Mutating a nanobody against a Haladaptatus output domain

The starting design is a 121-residue nanobody that meets its target, a halobacterial output domain-containing protein from an unclassified Haladaptatus, with all three CDRs and part of its framework. Every effect on binding described here, like every structure, comes from prediction and not from a lab experiment.

Target: MSQDSDGHGPILNEANHGDGRISETVIDAITEVVEDSSTEIEPLYESIDPDALEDLFDRRPGKDVPTRVEFRHEEFSIAVEENGRVVIYDAR

Starting nanobody: DVQLQESGGGSVQAGGSLTLSCTASGLIGSGNNMGWYRQAPGKERELIATITPYDDAIYKDSVQGRFIITRDNTGDNTKSTVTLQMNRLKPEDTAVYYCNTWEARTGRKTWGQGTRVTVSS

This is the structural model for those sequences.
Amino acid sequence: MSQDSDGHGPILNEANHGDGRISETVIDAITEVVEDSSTEIEPLYESIDPDALEDLFDRRPGKDVPTRVEFRHEEFSIAVEENGRVVIYDAR
Amino acid sequence: DVQLQESGGGSVQAGGSLTLSCTASGLIGSGNNMGWYRQAPGKERELIATITPYDDAIYKDSVQGRFIITRDNTGDNTKSTVTLQMNRLKPEDTAVYYCNTWEARTGRKTWGQGTRVTVSS
Repeated sequence: MSQDSDGHGPILNEANHGDGRISETVIDAITEVVEDSSTEIEPLYESIDPDALEDLFDRRPGKDVPTRVEFRHEEFSIAVEENGRVVIYDAR
Repeated sequence: DVQLQESGGGSVQAGGSLTLSCTASGLIGSGNNMGWYRQAPGKERELIATITPYDDAIYKDSVQGRFIITRDNTGDNTKSTVTLQMNRLKPEDTAVYYCNTWEARTGRKTWGQGTRVTVSS
């Protein structure tokens, strides 16, 4: 579970992408964190190829799905987990 | 236009190591992902490692801890070299390995010609 022993800042939001696109879930979760719409957030594709992210988490039978991946986007660290969980951390 | 130059590969006994290299030139801007895919006989091509513009390395579990992706850019961001250090190789790693770039500003994907890696038991 989210403990500071992982070297992250606090969890700012969580979501589950289910059968949807991971990149959309990530952006929605960040948008919820940045409640003030005057804050500029770069598009996610500036930090990761969104198709590569989908390819990594191909859940068809027999596919190797990572247990967890992490990448940075601006002041956030983003984790995507095998079970569909998306976590937004403060990475300042 | 982005141009890729791949090198490395070959045959090695199980437990051995190989280093693949890929230099992309003609890149536009700094928001580029690079990665490695592989295609084993009878299998679909799969992404095994990618590196973000922030130098976050992301791996499939089957290679996590054995393969290391690193990236070195020249000073003007028009040329980037990605390296895949492959350690503790297994026969299951036998495949054609493809370097890939993705340019954020254009949406363009560019693929290398493929580099054969054979791991014998």

Numbering runs sequentially along each chain, with no antibody scheme. The binder's CDR1 and CDR3 sit against the target's largely helical stretch from Tyr45 to Asp51, while CDR2 reaches the strand from Val69 to Arg72. The binder's framework adds contacts with the target's Asp55, Leu56 and the loop from Arg60 to Thr67. Each round mutates the template, meaning the best design so far.

Round 1 tests T52V in CDR2, and the variant is predicted to bind less strongly than the template. Valine touches the target's Ile48 just as threonine does, but the binder's Tyr54 and Ile58 lose contacts nearby. The missing hydroxyl may help hold the loop in shape.

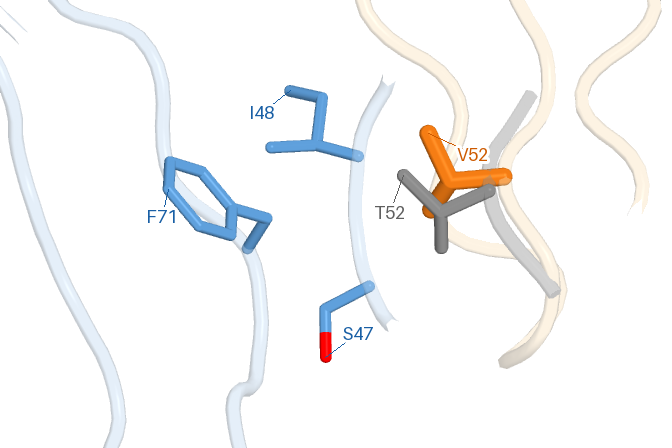
T52V near the target's Ser47, Ile48 and Phe71, with the old side chain gray, the new one orange and target residues blue. The close-ups each come from a single predicted structure, whose polar contacts are dashed; only those that persist from model to model count as bonds in the text.

In round 2, K109Y in CDR3 disfavors binding in the model. Lysine forms a salt bridge with the target's Asp51, whereas tyrosine hydrogen-bonds to the target's Asp49. A neutral ring seems a poor trade for a positive charge beside two carboxylates.

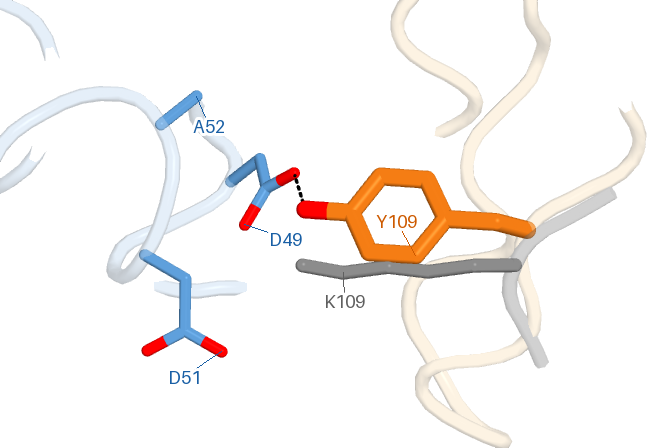
K109Y with the target's Asp49, Asp51 and Ala52.

With T52Y in round 3, the binder is expected to grip the target far worse. No reliable placement emerges. Threonine fits against the target's Ile48, where an aromatic ring probably lacks room.

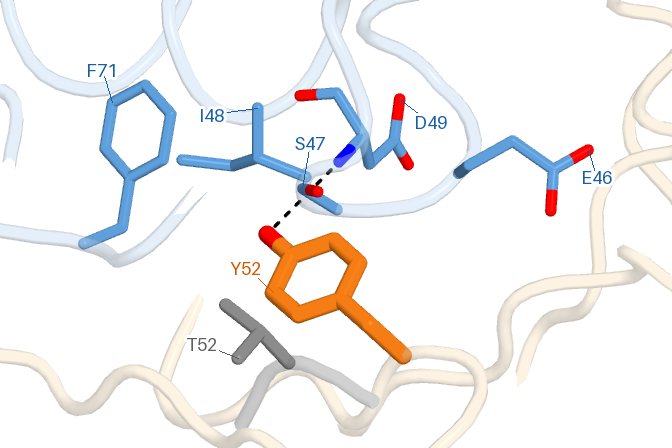
T52Y with target residues including Ile48 and Phe71.

Round 4 combines Y54W, D55N and D56A in CDR2, and the model says they greatly weaken the interface. The complex cannot be placed with confidence. In the template, the binder's Tyr54 and Asp56 both hydrogen-bond to the target's Arg72, and Asp56 adds a salt bridge, while the binder's Asp55 only grazes it. Losing that charge pair is a plausible cause, though the mutations cannot be separated.

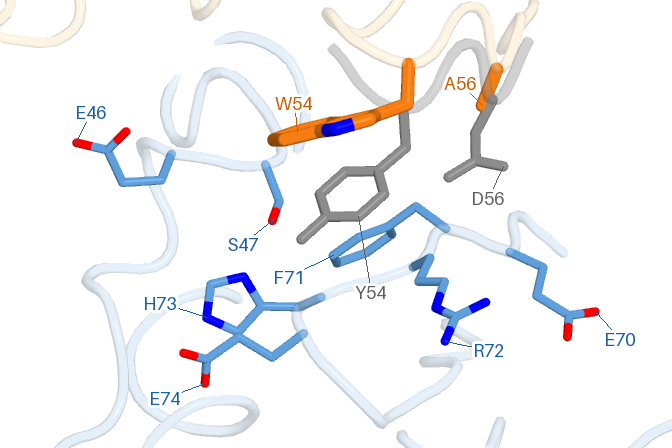
Y54W and D56A with target residues including Phe71, Arg72 and Glu74.

For round 5, consider G107R in CDR3: predicted affinity rises. Glycine makes no lasting contact, but arginine lies against the target's Tyr45, and the binder's Trp102 gains a hydrogen bond to that tyrosine's backbone. Arginine pairs well with aromatic rings, which may outweigh the contacts lost at the binder's Asn33 and Thr52. G107R joins the template.

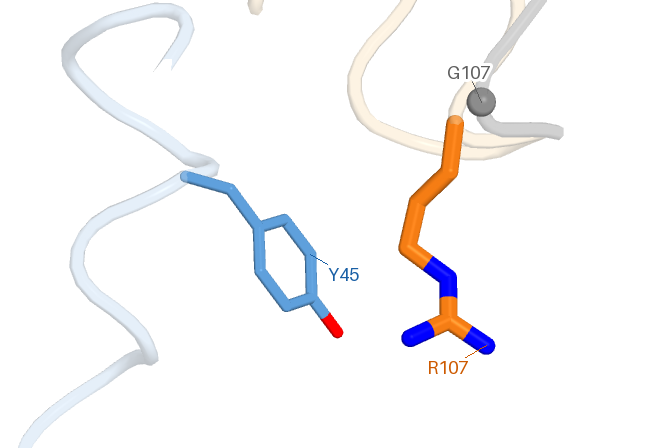
G107R with the target's Tyr45.

Round 6 brings Y59K in CDR2, and computed binding trails the template's. Tyrosine only brushes the target's Pro66 and Val69, and lysine only Val69. Yet the binder's Tyr37 and Leu47 lose contacts with the target's helix at Ala52 and Asp55, suggesting an indirect supporting role for the ring.

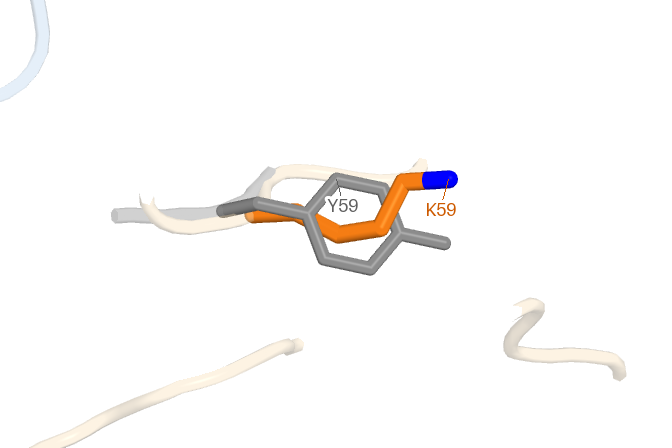
Y59K, with no target residue near enough to draw.

Round 7 tests N33K in CDR1, and the variant is predicted to bind far less strongly. It finds no convincing position. Asparagine rests on the target's Ile48 and hydrogen-bonds to the backbone of Ser47 and Asp49, a close fit that the longer lysine probably cannot reproduce, even with an acid nearby.

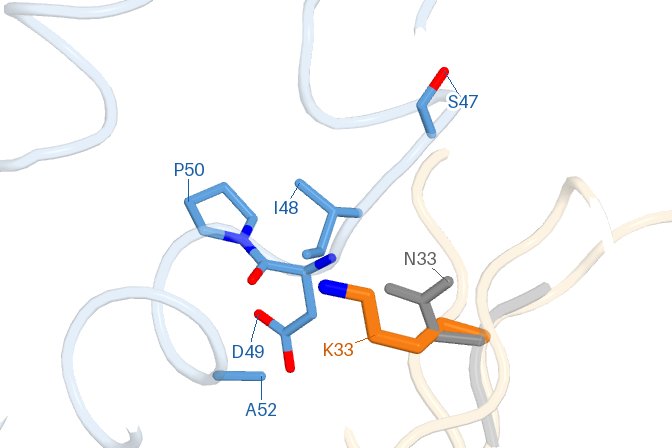
N33K laid onto the template's pose, with target residues including Ser47, Ile48 and Asp49.

In round 8, I58Y in CDR2 strongly disfavors binding in the model. The variant's placement is uncertain. Isoleucine nestles among the target's Leu56, Val69 and Phe71, and tyrosine is likely too large and too polar at its tip for this greasy patch.

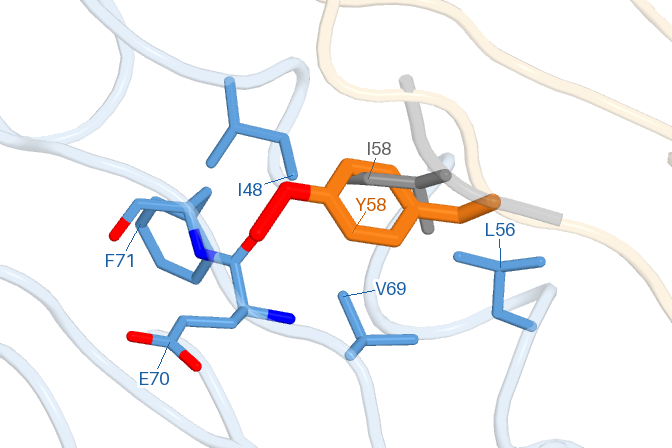
I58Y with target residues including Leu56, Val69 and Phe71.

With G31I in CDR1 in round 9, the binder is expected to grip better. Glycine skims the target's Glu46 and isoleucine makes no stable contact, so direct packing is not the explanation. The binder's Asn32 gains a hydrogen bond to the Glu46 backbone, perhaps because replacing glycine restricts the loop. G31I is carried forward.

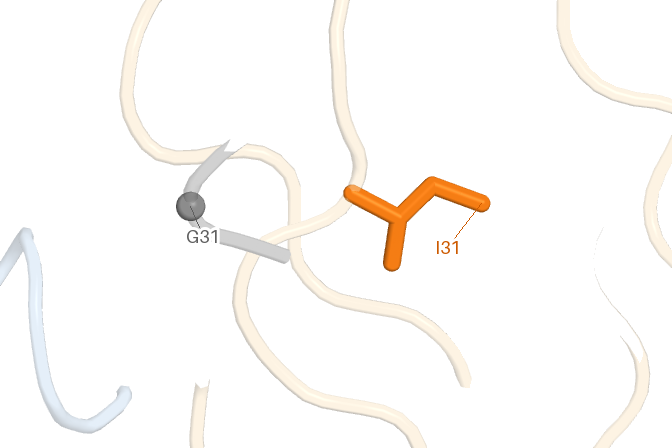
G31I with the earlier binder laid onto the new pose, and no target residue near enough to draw.

Round 10 combines N33Y, Y59V and K109H, and the model says they severely weaken the interface. No dependable pose results. The mutations remove the binder's Asn33, with its backbone hydrogen bonds, the lightly touching Tyr59, and Lys109, which by now pairs with both Asp49 and Asp51 of the target. Any of them could contribute.

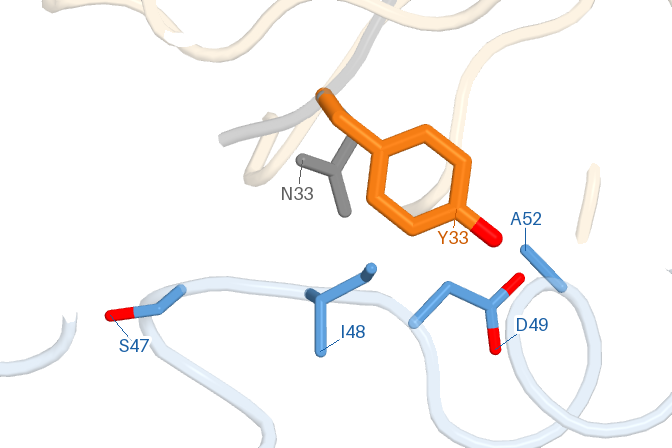
N33Y laid onto the template's pose, with the target's Ser47, Ile48, Asp49 and Ala52.

For round 11, consider W102E in CDR3: predicted affinity drops sharply. The model cannot settle on a complex. Tryptophan covers the target's Tyr45, Asp49 and Pro50, whereas glutamate gives up that broad surface and would probably be repelled by Asp49.

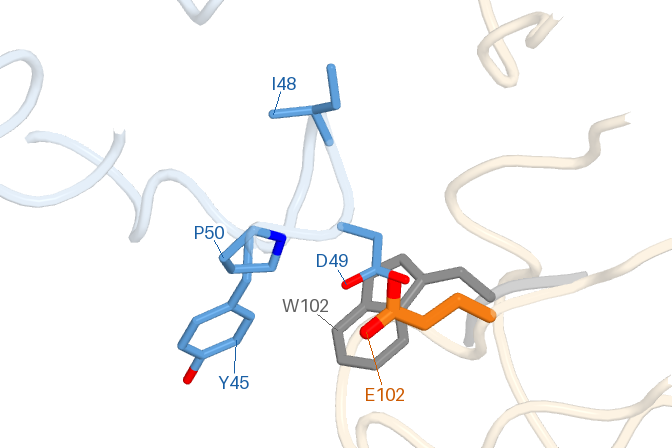
W102E laid onto the template's pose, with the target's Tyr45, Ile48, Asp49 and Pro50.

Round 12 brings N33W, and computed binding falls far behind the template's. Tryptophan touches the target's Ile48, Asp49 and Ala52, but both of asparagine's backbone hydrogen bonds are gone, as are those from the binder's Asn32 and Trp102. Bulk apparently cannot replace a well-placed amide here.

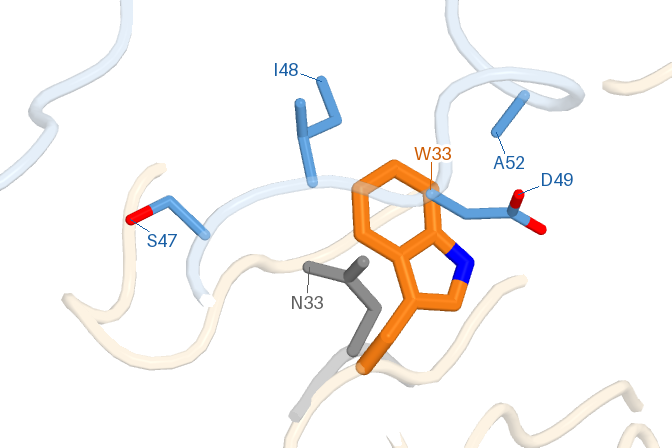
N33W with the target's Ser47, Ile48, Asp49 and Ala52.

Round 13 tests A104L in CDR3, and the variant is predicted to bind much less strongly. Leucine touches the target's Tyr45 and Glu46 just as alanine does, and contacts elsewhere are both gained and lost. They do not explain so large a drop.

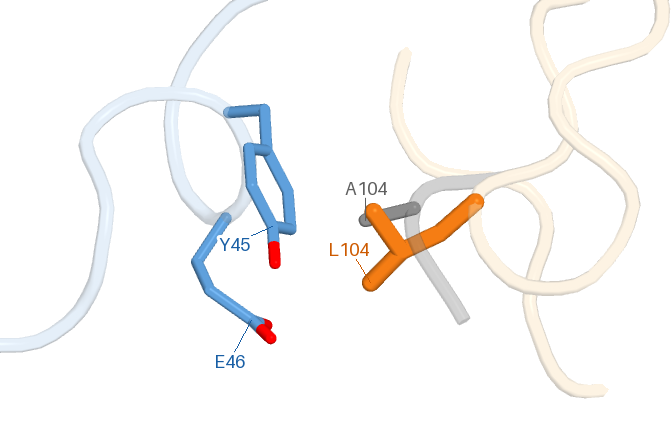
A104L with the target's Tyr45 and Glu46.

In round 14, W102V, A104M and R107M together strongly disfavor binding in the model. Valine keeps only tryptophan's contact with the target's Asp49, while Met104 touches the same residues as alanine. Met107 reaches the target's Tyr45 and Pro50 but lacks the hydrogen bond arginine now makes to Tyr45. A looser hold on that tyrosine may be responsible, with no single mutation isolated.

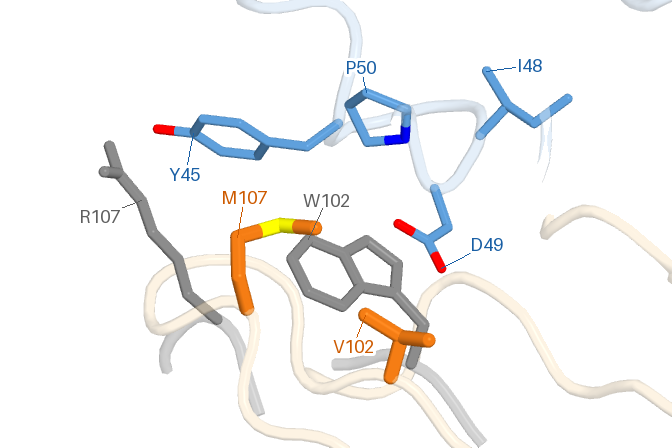
W102V and R107M with the target's Tyr45, Ile48, Asp49 and Pro50.

With N33Y alone in round 15, the binder is expected to grip far worse. It has no trustworthy placement, so this mutation could by itself account for round 10. Like lysine and tryptophan, tyrosine seems too big to stand in for asparagine against the target's Ser47 to Asp49 backbone.

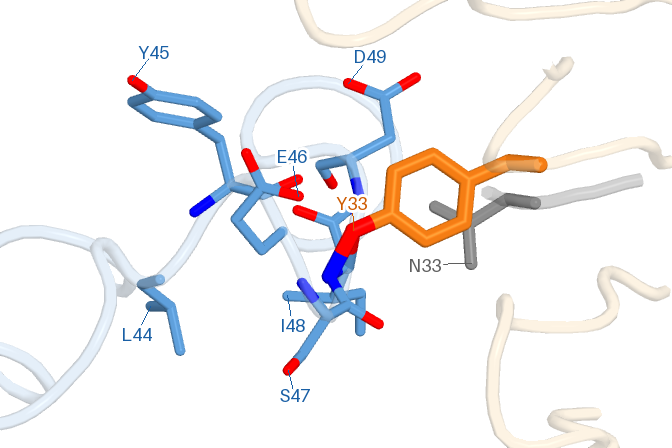
N33Y with target residues including Ser47, Ile48 and Asp49.

Round 16 combines Y54L, I58L and W102F, and the model says they strengthen the interface. Leu54 gives up tyrosine's contacts with the target's His73 and Glu74, but stays against Arg72 and hydrogen-bonds to it through its own backbone. Leu58 meets the same hydrophobic patch as isoleucine. Phe102 still covers the target's Tyr45 and Asp49, without tryptophan's hydrogen bond or Pro50 contact. The binder's Thr52 also regains the target's Ile48, so the set may seat better, though no one mutation can be credited. All three enter the template.

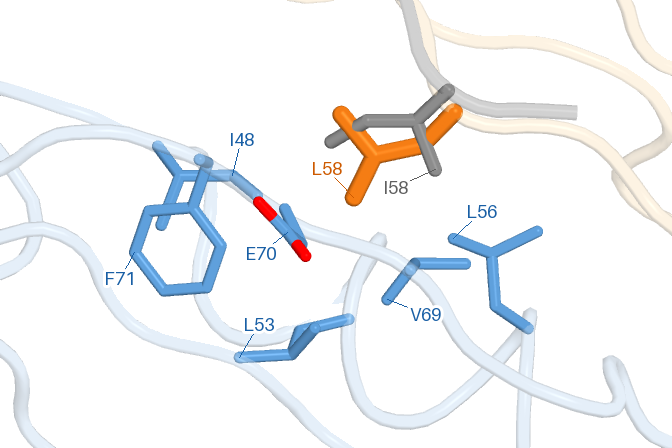
I58L with target residues including Leu56, Val69 and Phe71.

Round 17 brings T50S, Y59P and F102V, and predicted affinity is greatly lowered. The pose is unreliable. The binder's Thr50 and Tyr59 make only glancing contacts around the target's Leu56, but Phe102 lies on the target's Tyr45 and Asp49. Losing that ring could matter, as could proline distorting the binder's strand.

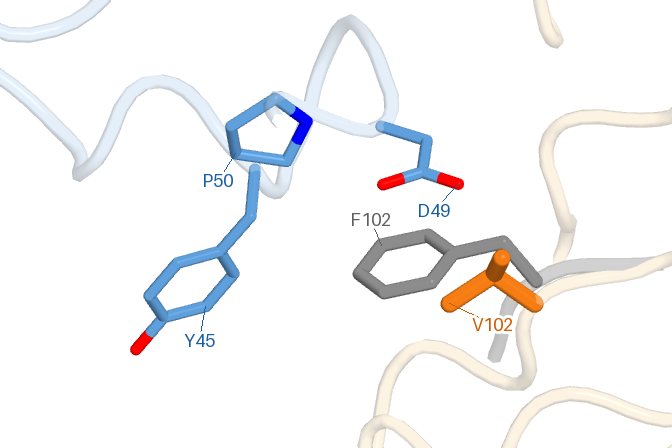
F102V laid onto the template's pose, with the target's Tyr45, Asp49 and Pro50.

The best design overall is the one from round 16, carrying G31I, Y54L, I58L, W102F and G107R. It is predicted to bind far better than the start, with a confidently modelled interface.

Final nanobody: DVQLQESGGGSVQAGGSLTLSCTASGLIGSINNMGWYRQAPGKERELIATITPLDDALYKDSVQGRFIITRDNTGDNTKSTVTLQMNRLKPEDTAVYYCNTFEARTRRKTWGQGTRVTVSS

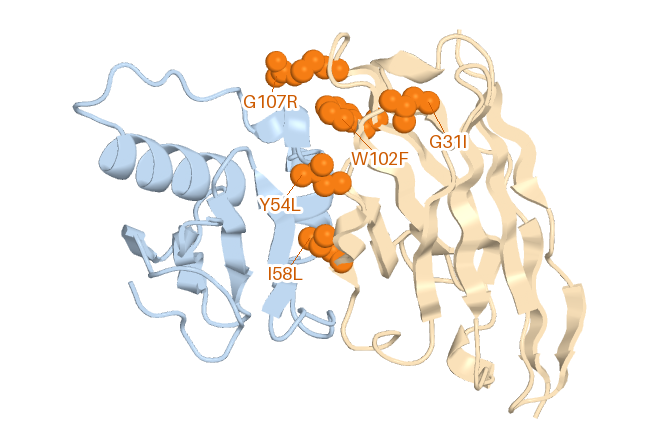
The final complex, with the target pale blue, the binder pale orange and side chains that differ from the start as orange spheres.

Around the target's Tyr45 to Asp51, the predictions favor a binder with asparagine at 33 to meet the backbone, an aromatic ring at 102, alanine at 104, arginine at 107 and lysine at 109 for the aspartates. They also favor isoleucine over glycine at 31, probably indirectly. The target's Leu56, Val69 and Phe71 suit leucine or isoleucine at binder position 58, and its Ile48 suits threonine at 52. The target's Arg72 pairs with the binder's Asp56, with leucine acceptable at 54. The binder's framework contacts from Tyr37, Glu44, Leu47 and Lys60 to Ser62 persist but are untested.

On the binder, the predictions argue against larger side chains at 33 and 104, tyrosine at 52 or 58, an acid at 102, and giving up Thr52, Tyr59 or the charge at 109.